# Reading a nanobody's interface with CbiX

The surface in question lies on CbiX, a cobalamin biosynthesis protein from Nitrosomonadales, and spans two helical stretches and the strands and loops between them. A 112-residue nanobody covers it.

Target sequence, possibly a single domain: MASAIILFAHGARDPEWARPFHGILARLQQILPDTPVMVAYLECVQPTLADAVTQLAEEGTTSITLIPMFLARGGHLKEDLPKRLDLIRQQHPELNFNISPAIGEVDAILQNLADWVYQEHQRNKKPA

Starting nanobody: EVQLVESGGGLVQAGGSLRLSCVASGIIFRYSAMAWYRQPPGNERDWVATILGKKATYADSVKGRFTVSRDNAKNTLYLQMNSLEPEDTATYYCWDDNNGIWGQGTLVTVSS

Here is the predicted structure of the unmutated complex.
């Protein structure tokens, strides 16, 4: 069974906006060197989610882990993503999709963010 | 480690053609969305075209005149530019979305 990962992000006209996701992708490739990882976007820049899924399916992928790279669950996740997924499933009925919670809904991620914020605050208080 | 090198720019008369190349050093080129951007003198960098697999997408201003393509065996991205206009004058940059890197750019000057 061939599996792949899609990091699904908002997107922006400036492609440099996506640099943090490229950092995540690079780290994942060190851990999972044989697993394709792609970034796909909701708006403004290619590839779209549908395009990324199509490319992976054409390359023989049968299972996709989809990670919504959003801190907050807003209209994008409540309305846009389910509609897009329904269409994609219709176009690719043999693909298995495993959709994670958005990163902002994952306790371990929130804990790491809080830890970093705490350390950054302490650094500003300590004498050099 | 991953590098993009553009070539093929130059001076051309309006109505002419140029073919740009972007050679990538990278391990998983076939999964990368590859794009061309251009920066006209004194202006912001603008999107031109993107290709992922077989699907190419173009900015309205170049649609029908420019064709993006890729050769995965050579790790090379191409931009065929036909019917060039003075407004196409810019430095053209290659972008690899998976690696988050730009090439150095190749200058295209279209004279009237």
């Amino acid at each position: 069974m061939a599996s792949a990962i899609i990091l699904f992000a908002h997107g922006a006209r400036d492609p440099e906006w996506a640099r943090p996701f490229h950092g995540i992708l690079a780290r994942l490739q060190q851990i999972l060197p044989d697993t394709p990882v792609m970034v796909a976007y909701l708006e403004c820049v290619q590839p779209t989610l549908a395009d990324a899924v199509t490319q992976l399916a054409e390359e023989g992928t049968t299972s996709i882990t989809l990670i919504p790279m959003f801190l907050a669950r807003g209209g994008h996740l409540k309305e846009d993503l389910p509609k897009r997924l329904d269409l994609i499933r219709q176009q690719h009925p043999e693909l298995n999709f495993n959709i994670s919670p958005a990163i902002g809904e994952v306790d371990a991620i929130l804990q790491n963010l809080a830890d970093w914020v705490y350390q950054e605050h302490q650094r500003n208080k300590k004498p050099a | 480690e991953v590098q993009l090198v553009e070539s093929g720019g130059g001076l051309v008369q309006a109505g002419g053609s140029l073919r740009l190349s972007c050679v990538a050093s990278g391990i998983i080129f076939r999964y990368s969305a590859m794009a061309w951007y251009r920066q006209p003198p004194g202006n912001e960098r603008d999107w031109v075209a993107t290709i992922l697999g077989k699907k190419a997408t173009y900015a309205d201003s170049v649609k029908g005149r420019f064709t993006v393509s890729r050769d995965n065996a050579k790790n090379t991205l191409y931009l065929q530019m036909n019917s060039l206009e003075p407004e196409d004058t810019a430095t053209y940059y290659c972008w690899d979305d998976n690696n988050g890197i730009w090439g150095q750019g190749t200058l295209v000057t279209v004279s009237s």

All structures and outcomes here are model predictions, and experiments might disagree. Numbering runs sequentially along each chain, without an antibody scheme. Every change is in the nanobody, and each mutant is built on and compared with the reference, the best design so far.

## A33G and L52T

In CDR1, Ala33 rests on the target's Pro47; in CDR2, Leu52 lies against the target's Met38, Pro47, Asp51 and Gln55. What happens when both shrink?

Result: The mutant comes out far behind in the prediction, with no reliable placement. Both changes remove nonpolar surface, probably leaving Pro47 poorly covered.

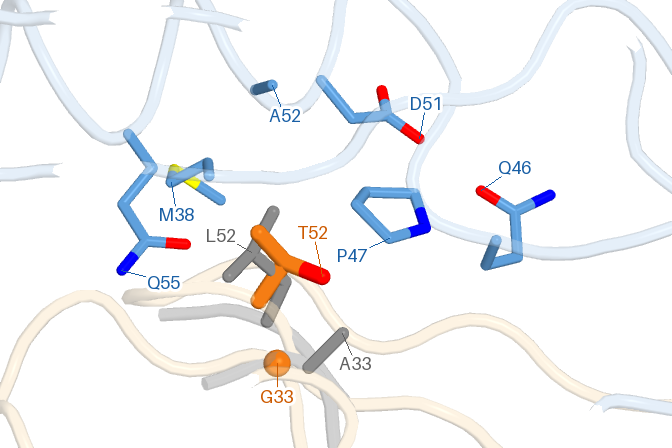
L52T and A33G near the target's Met38, Pro47 and Gln55, with old side chains gray, new ones orange and target residues blue. The close-ups each come from a single predicted structure, whose polar contacts are dashed; the text goes by what most predictions agree on, which may be fewer bonds.

## L52G and W95F

Leu52 loses its side chain, while CDR3's Trp95, which touches the target's Pro15, gets a smaller ring. How does the pair fare?

Result: The modelled interaction gets much weaker, and the binding position is uncertain. Either change could leave a gap beside a target proline.

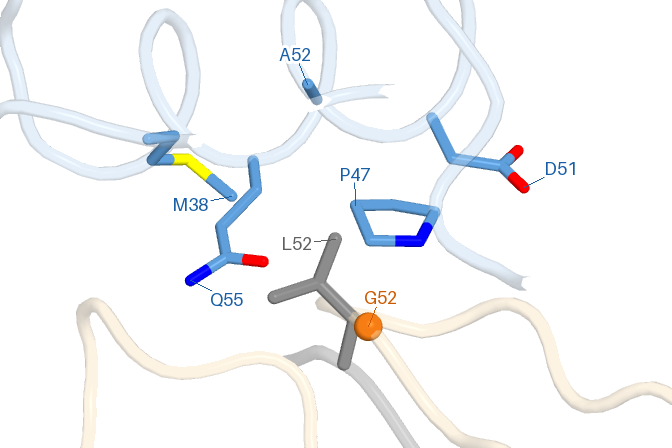
L52G beside the target's Met38, Pro47, Asp51 and Gln55.

## L52G and T57E

Glycine again replaces Leu52, and CDR2's Thr57, which grazes the target's Gln46, becomes acidic. Does the second change matter?

Result: This mutant also falls far behind in the prediction, without a dependable pose. Suspicion grows around Leu52, although it is never changed alone.

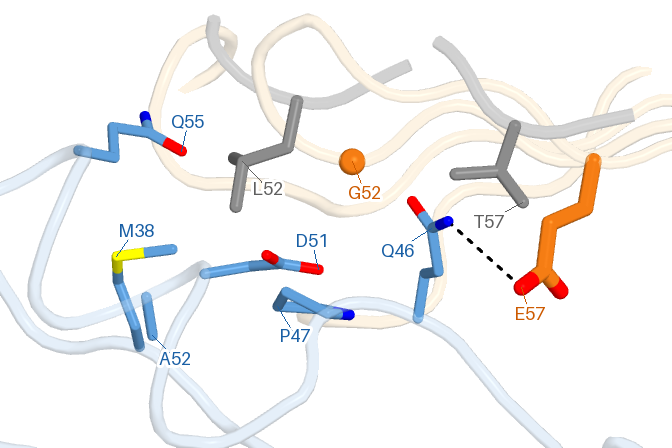
L52G and T57E with the target's Met38, Gln46, Pro47 and Asp51.

## N98Y and N99R

In CDR3, Asn98 touches the target's Leu25 and hydrogen-bonds to its Val37 backbone; Asn99 has no lasting contact. What do larger side chains do here?

Result: The mutant comes out ahead in the prediction and becomes the reference. Tyr98 trades the Val37 bond for one to the target's Gln29 while lying against Leu25 and Gln29. Arg99 only brushes the target's His22, and the binder's Tyr31 gains the target's Met38. Broader packing may explain the gain.

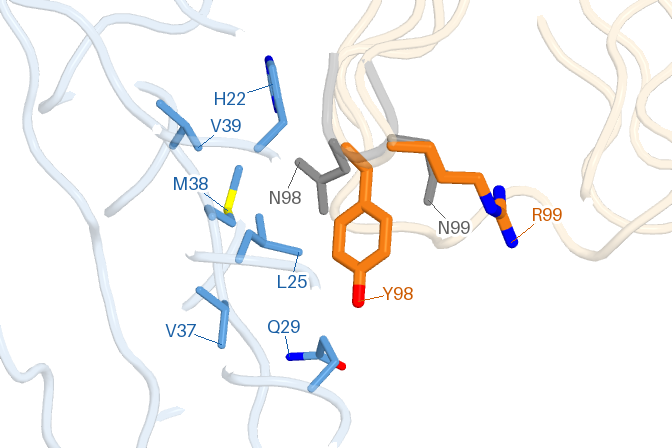
N98Y and N99R near the target's His22, Leu25, Gln29 and Val37.

## K54S and T57R

CDR2's Lys54 has no regular partner, and Thr57 just reaches the target's Gln46. What comes of moving a positive charge along the loop?

Result: The prediction is about level, so the reference stays. Arg57 lies along Gln46 and forms a salt bridge with the target's Asp51, and framework Trp47 also meets Gln46. Ser54 stays uninvolved. Extra contacts do not guarantee a gain.

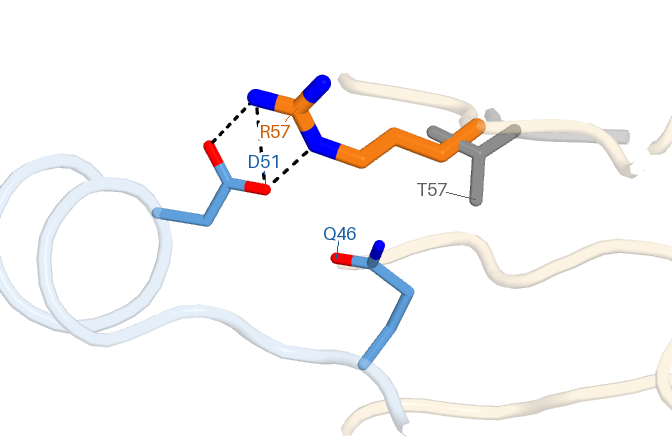
T57R with the target's Gln46 and Asp51.

## T50I and Y98F

CDR2's Thr50 touches the target's Gln46, and Tyr98 hydrogen-bonds to its Gln29. What if both lose their hydroxyls?

Result: The modelled interaction becomes far weaker, with no trustworthy pose. Nonpolar replacements may suit these glutamines poorly, but the two effects cannot be separated.

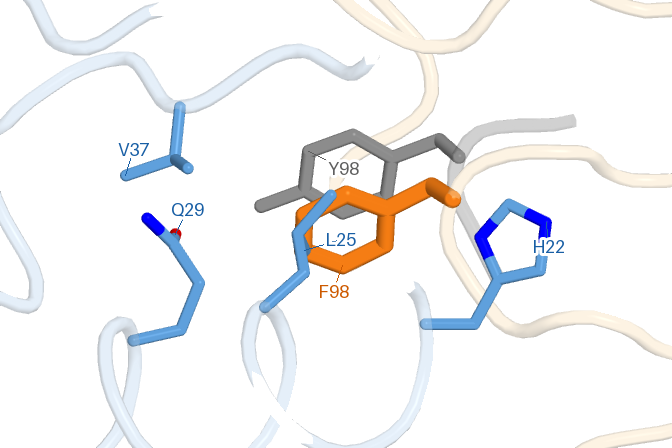
Y98F near the target's His22, Leu25, Gln29 and Val37.

## L52I and D97E

Leu52 covers the target's Met38 and Pro47. CDR3's Asp97 hydrogen-bonds to the target's Tyr41 and, through its backbone, His22. How do two conservative changes fare?

Result: They land far behind in the prediction, and the nanobody cannot be placed with confidence. Shifted branching or a longer acid may disturb a close fit.

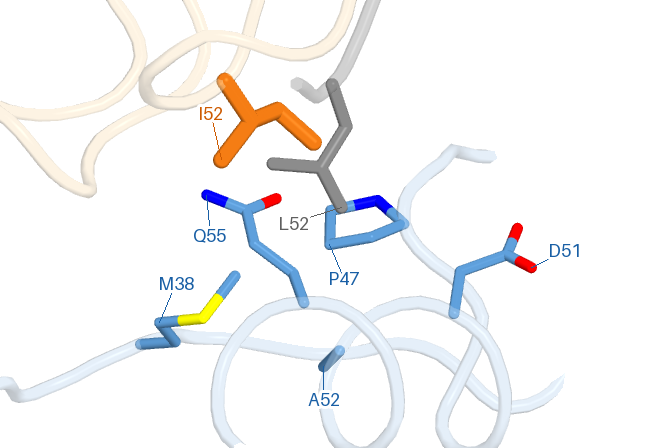
L52I beside the target's Met38, Pro47, Asp51 and Gln55.

## F29S and T57R

CDR1's Phe29 makes no sustained target contact, and Thr57 skims the target's Gln46. What does arginine do in this company?

Result: The modelled interaction gets much stronger, and both changes enter the reference. Arg57 again meets Gln46 and pairs with the target's Asp51, while the binder's Lys55 loses its bridge to that acid. Ser29 stays off the target. Since T57R with K54S was neutral, contacts alone do not explain this gain.

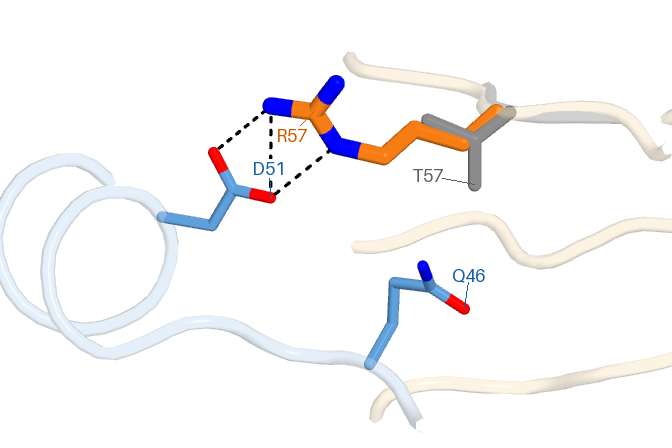
T57R alongside the target's Gln46 and Asp51.

## R30E and W95E

CDR1's Arg30 makes a salt bridge with the target's Glu59 and a backbone hydrogen bond to its Gln55. Trp95 now touches the target's Pro15 and His22. What do acids do in their place?

Result: The mutant drops far behind in the prediction. Glu30 puts negative charge beside Glu59, Glu95 abandons Pro15, and several other CDR3 contacts disappear. Repulsion and lost packing probably both contribute.

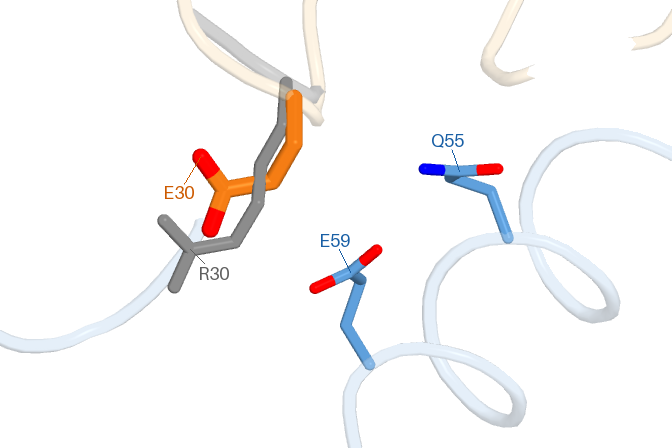
R30E with the target's Gln55 and Glu59.

## R30G and G53A

Arg30, partner of the target's Glu59, becomes glycine, and CDR2's Gly53, at the edge of the target's Gln55, gains a methyl. Which way does this go?

Result: The modelled interaction weakens sharply. Gly30 keeps the backbone bond but loses Glu59, Ala53 adds no contact, and Leu52 leaves the target's Pro47. These losses seem to outweigh Lys55's restored bridge to the target's Asp51.

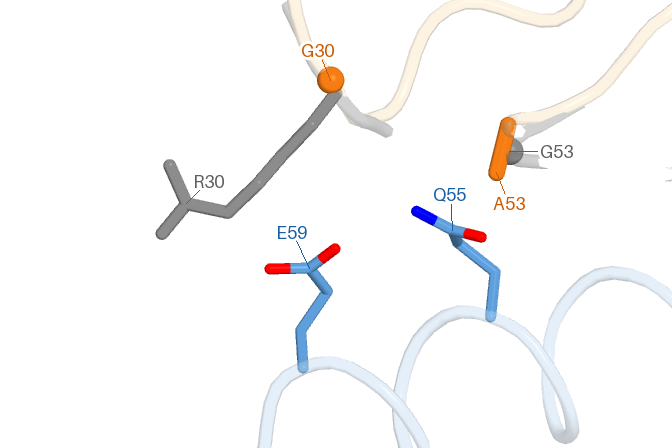
R30G and G53A near the target's Gln55 and Glu59.

## L52I and Y98E

Leu52 spans the target's Met38, Pro47, Asp51 and Gln55; Tyr98 touches its Leu25 and bonds to its Gln29. How do isoleucine and glutamate compare?

Result: The mutant comes out behind in the prediction. Ile52 loses Asp51, while Glu98 keeps both partners, so side-chain shape may matter. The surviving pose hints that D97E contributed to the earlier L52I result, though the reference differed.

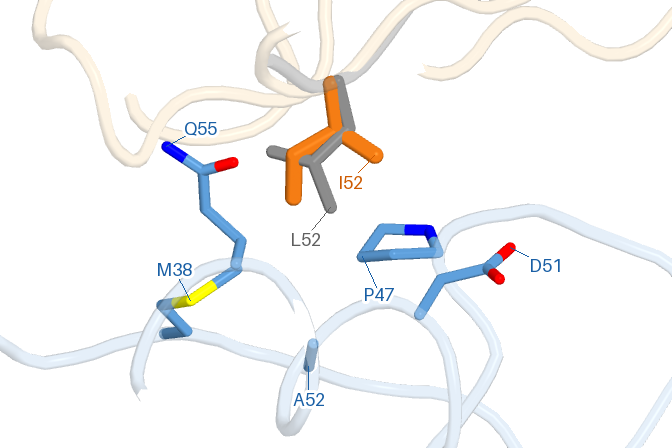
L52I among the target's Met38, Pro47, Asp51 and Gln55.

## R30H and A33M

Arg30 pairs with the target's Glu59, and Ala33 sits on its Pro47. What do histidine and methionine bring?

Result: The modelled interaction gets weaker. His30 touches Glu59 without a salt bridge, Met33 adds the target's Gln46, and Trp95 leaves the target's His22. The lost charge pair is a plausible cause, though methionine's bulk could contribute.

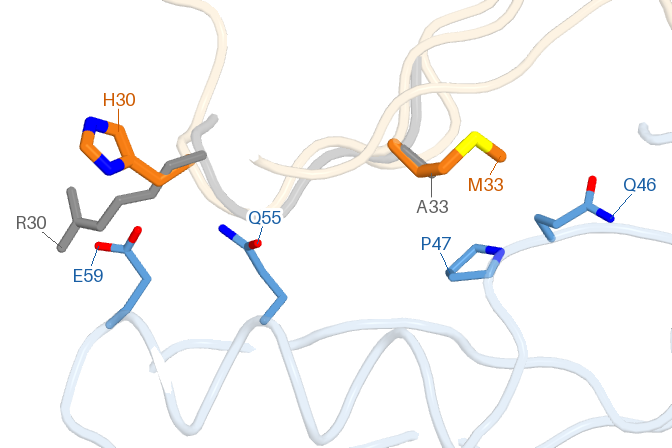
R30H and A33M with the target's Gln46, Pro47, Gln55 and Glu59.

## Y31E and Y98F

CDR1's Tyr31 lies across the target's Pro36, Met38, Leu56 and Glu59, while Tyr98 bonds to its Gln29. What follows when both tyrosines change?

Result: The prediction puts this mutant behind. Glu31 loses Leu56 and sits near the like-charged Glu59, a likely penalty, and Arg30 loses its backbone bond. Phe98 cannot bond to Gln29 but still touches it, along with the target's Leu25 and Val37.

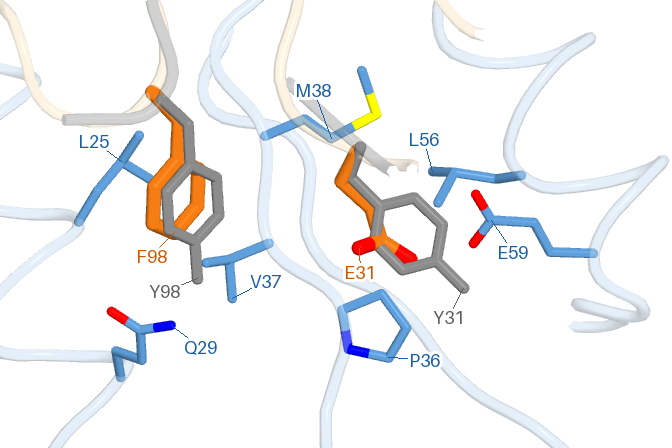
Y31E and Y98F near the target's Leu25, Gln29, Met38, Leu56 and Glu59.

## G53K and Y98R

Gly53 hardly meets the target's Gln55, and Tyr98 engages its Leu25 and Gln29. How are two new positive charges received?

Result: The modelled interaction gets far weaker. Yet Lys53 bridges to the target's Glu59, and Arg98 keeps both partners and bonds to the target's Val37 backbone. Arg30 no longer lies against Glu59, but the contacts scarcely explain so large a drop; the CDR2 loop may need glycine's flexibility.

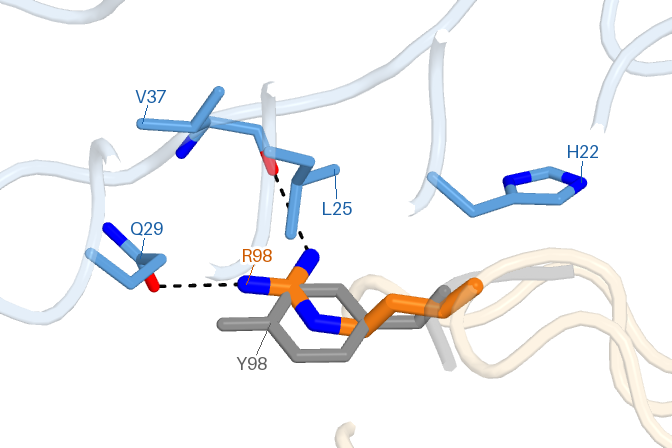
Y98R with the target's His22, Leu25, Gln29 and Val37.

## Y31W and Y98K

Tyr31 covers the target's Pro36, Met38, Leu56 and Glu59, and Tyr98 its Leu25. What about a wider ring at one and a flexible chain at the other?

Result: This mutant comes out behind in the prediction. Trp31 adds the target's Gln55, while Lys98 bonds to the target's Gln29 and Val37 backbone but leaves Leu25. Hydrogen bonds may not repay that lost nonpolar contact.

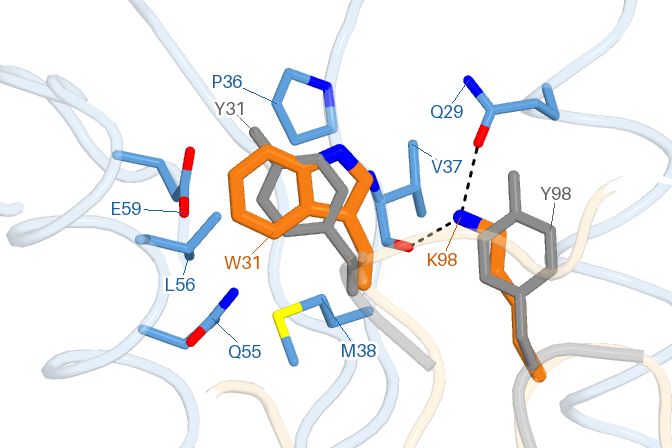
Y31W and Y98K near the target's Gln29, Pro36, Val37, Met38 and Leu56.

## K55Y and G100Q

CDR2's Lys55 touches the target's Asp51, and CDR3's Gly100 makes a backbone hydrogen bond to its Arg19. What do tyrosine and glutamine offer?

Result: The modelled interaction gets stronger, giving a new reference. Tyr55 lies against the target's Thr54 and Glu58, hydrogen-bonding to the latter. Gln100 keeps the backbone bond, rests along Arg19 and bonds to the target's His22, while Trp95 shifts from His22 to the target's Glu16. Either change may help by covering more helix surface.

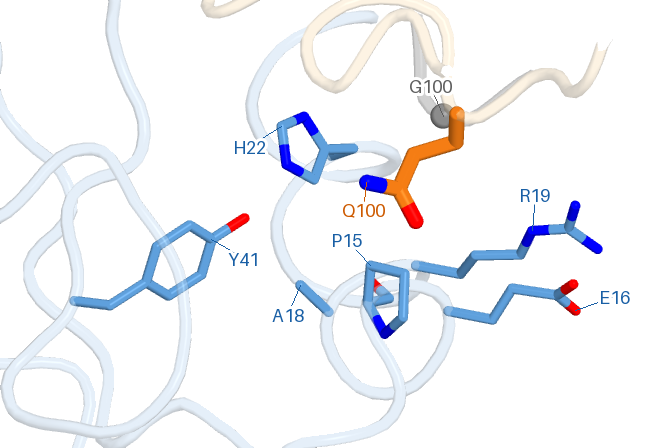
G100Q near the target's Glu16, Arg19 and His22.

## R57T and D97N

Arg57 engages the target's Gln46 and Asp51, and Asp97 hydrogen-bonds to its His22 and Tyr41. What happens when both lose their charge?

Result: The mutant finishes far behind in the prediction. Thr57 loses the salt bridge, Asn97 keeps only its backbone bond to His22, and Ala33 leaves the target's Pro47. Two polar anchors probably loosen together.

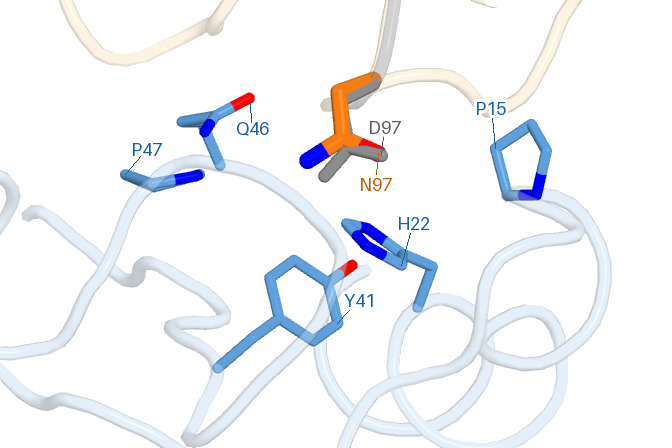
D97N with the target's Pro15, His22 and Tyr41.

## L52R and R57I

Leu52 sits against the target's Met38 and Pro47, and Arg57 pairs with its Asp51. Can charged and nonpolar roles trade places?

Result: The modelled interaction is much weaker, with no convincing pose. Arginine probably fits the partly nonpolar patch poorly, and isoleucine cannot form a salt bridge.

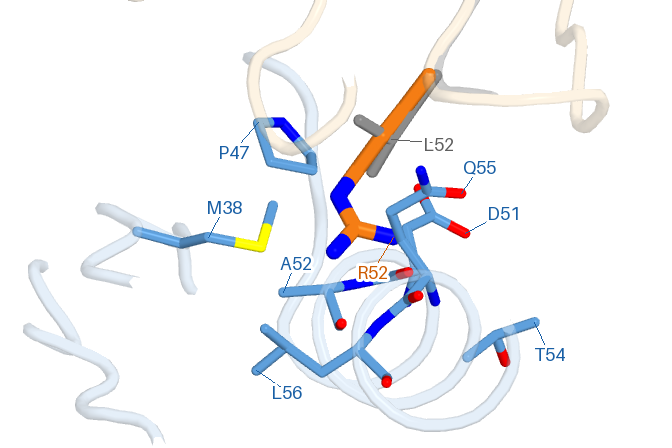
L52R, laid onto the reference's pose, with the target's Met38, Pro47, Asp51 and Gln55.

## The resulting design

The best design carries F29S, K55Y, T57R, N98Y, N99R and G100Q. It comes out far ahead of the start in the prediction, with a confidently modelled interface.

Final nanobody: EVQLVESGGGLVQAGGSLRLSCVASGIISRYSAMAWYRQPPGNERDWVATILGKYARYADSVKGRFTVSRDNAKNTLYLQMNSLEPEDTATYYCWDDYRQIWGQGTLVTVSS

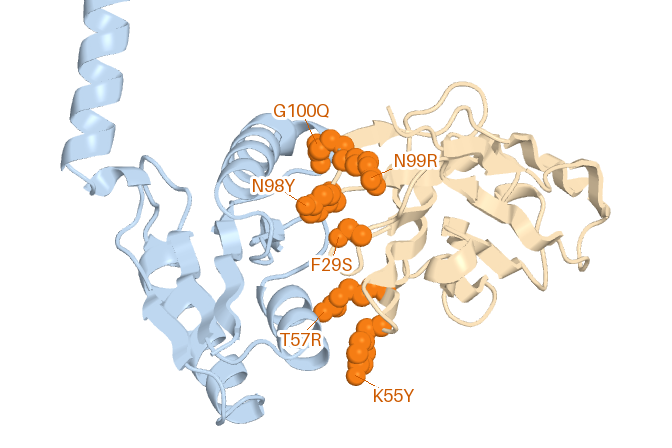
The final complex, with the target pale blue, the nanobody pale orange and side chains that differ from the start as orange spheres.

## What this target wants

Because changes came in pairs, single-position preferences are inferences. The predictions favor nonpolar cover for the target's Met38, Pro36 and Pro47, from the binder's Leu52, Tyr31 and small Ala33, and an aromatic Trp95 against the target's Pro15. They favor the binder's Arg30 and Arg57 opposite the target's Glu59 and Asp51, and Asp97 bonding to the target's His22 and Tyr41. Around these, the binder's Tyr98, Tyr55 and Gln100 cover the target's Leu25, Glu58 and Arg19 respectively, while Thr50 bonds to the target's Gln46.

They disfavor acids beside the target's Glu59, replacing the binder's Leu52 or Asp97 even conservatively, and adding a side chain at its Gly53. A new salt bridge or hydrogen bond is not enough by itself to put a design ahead in the prediction.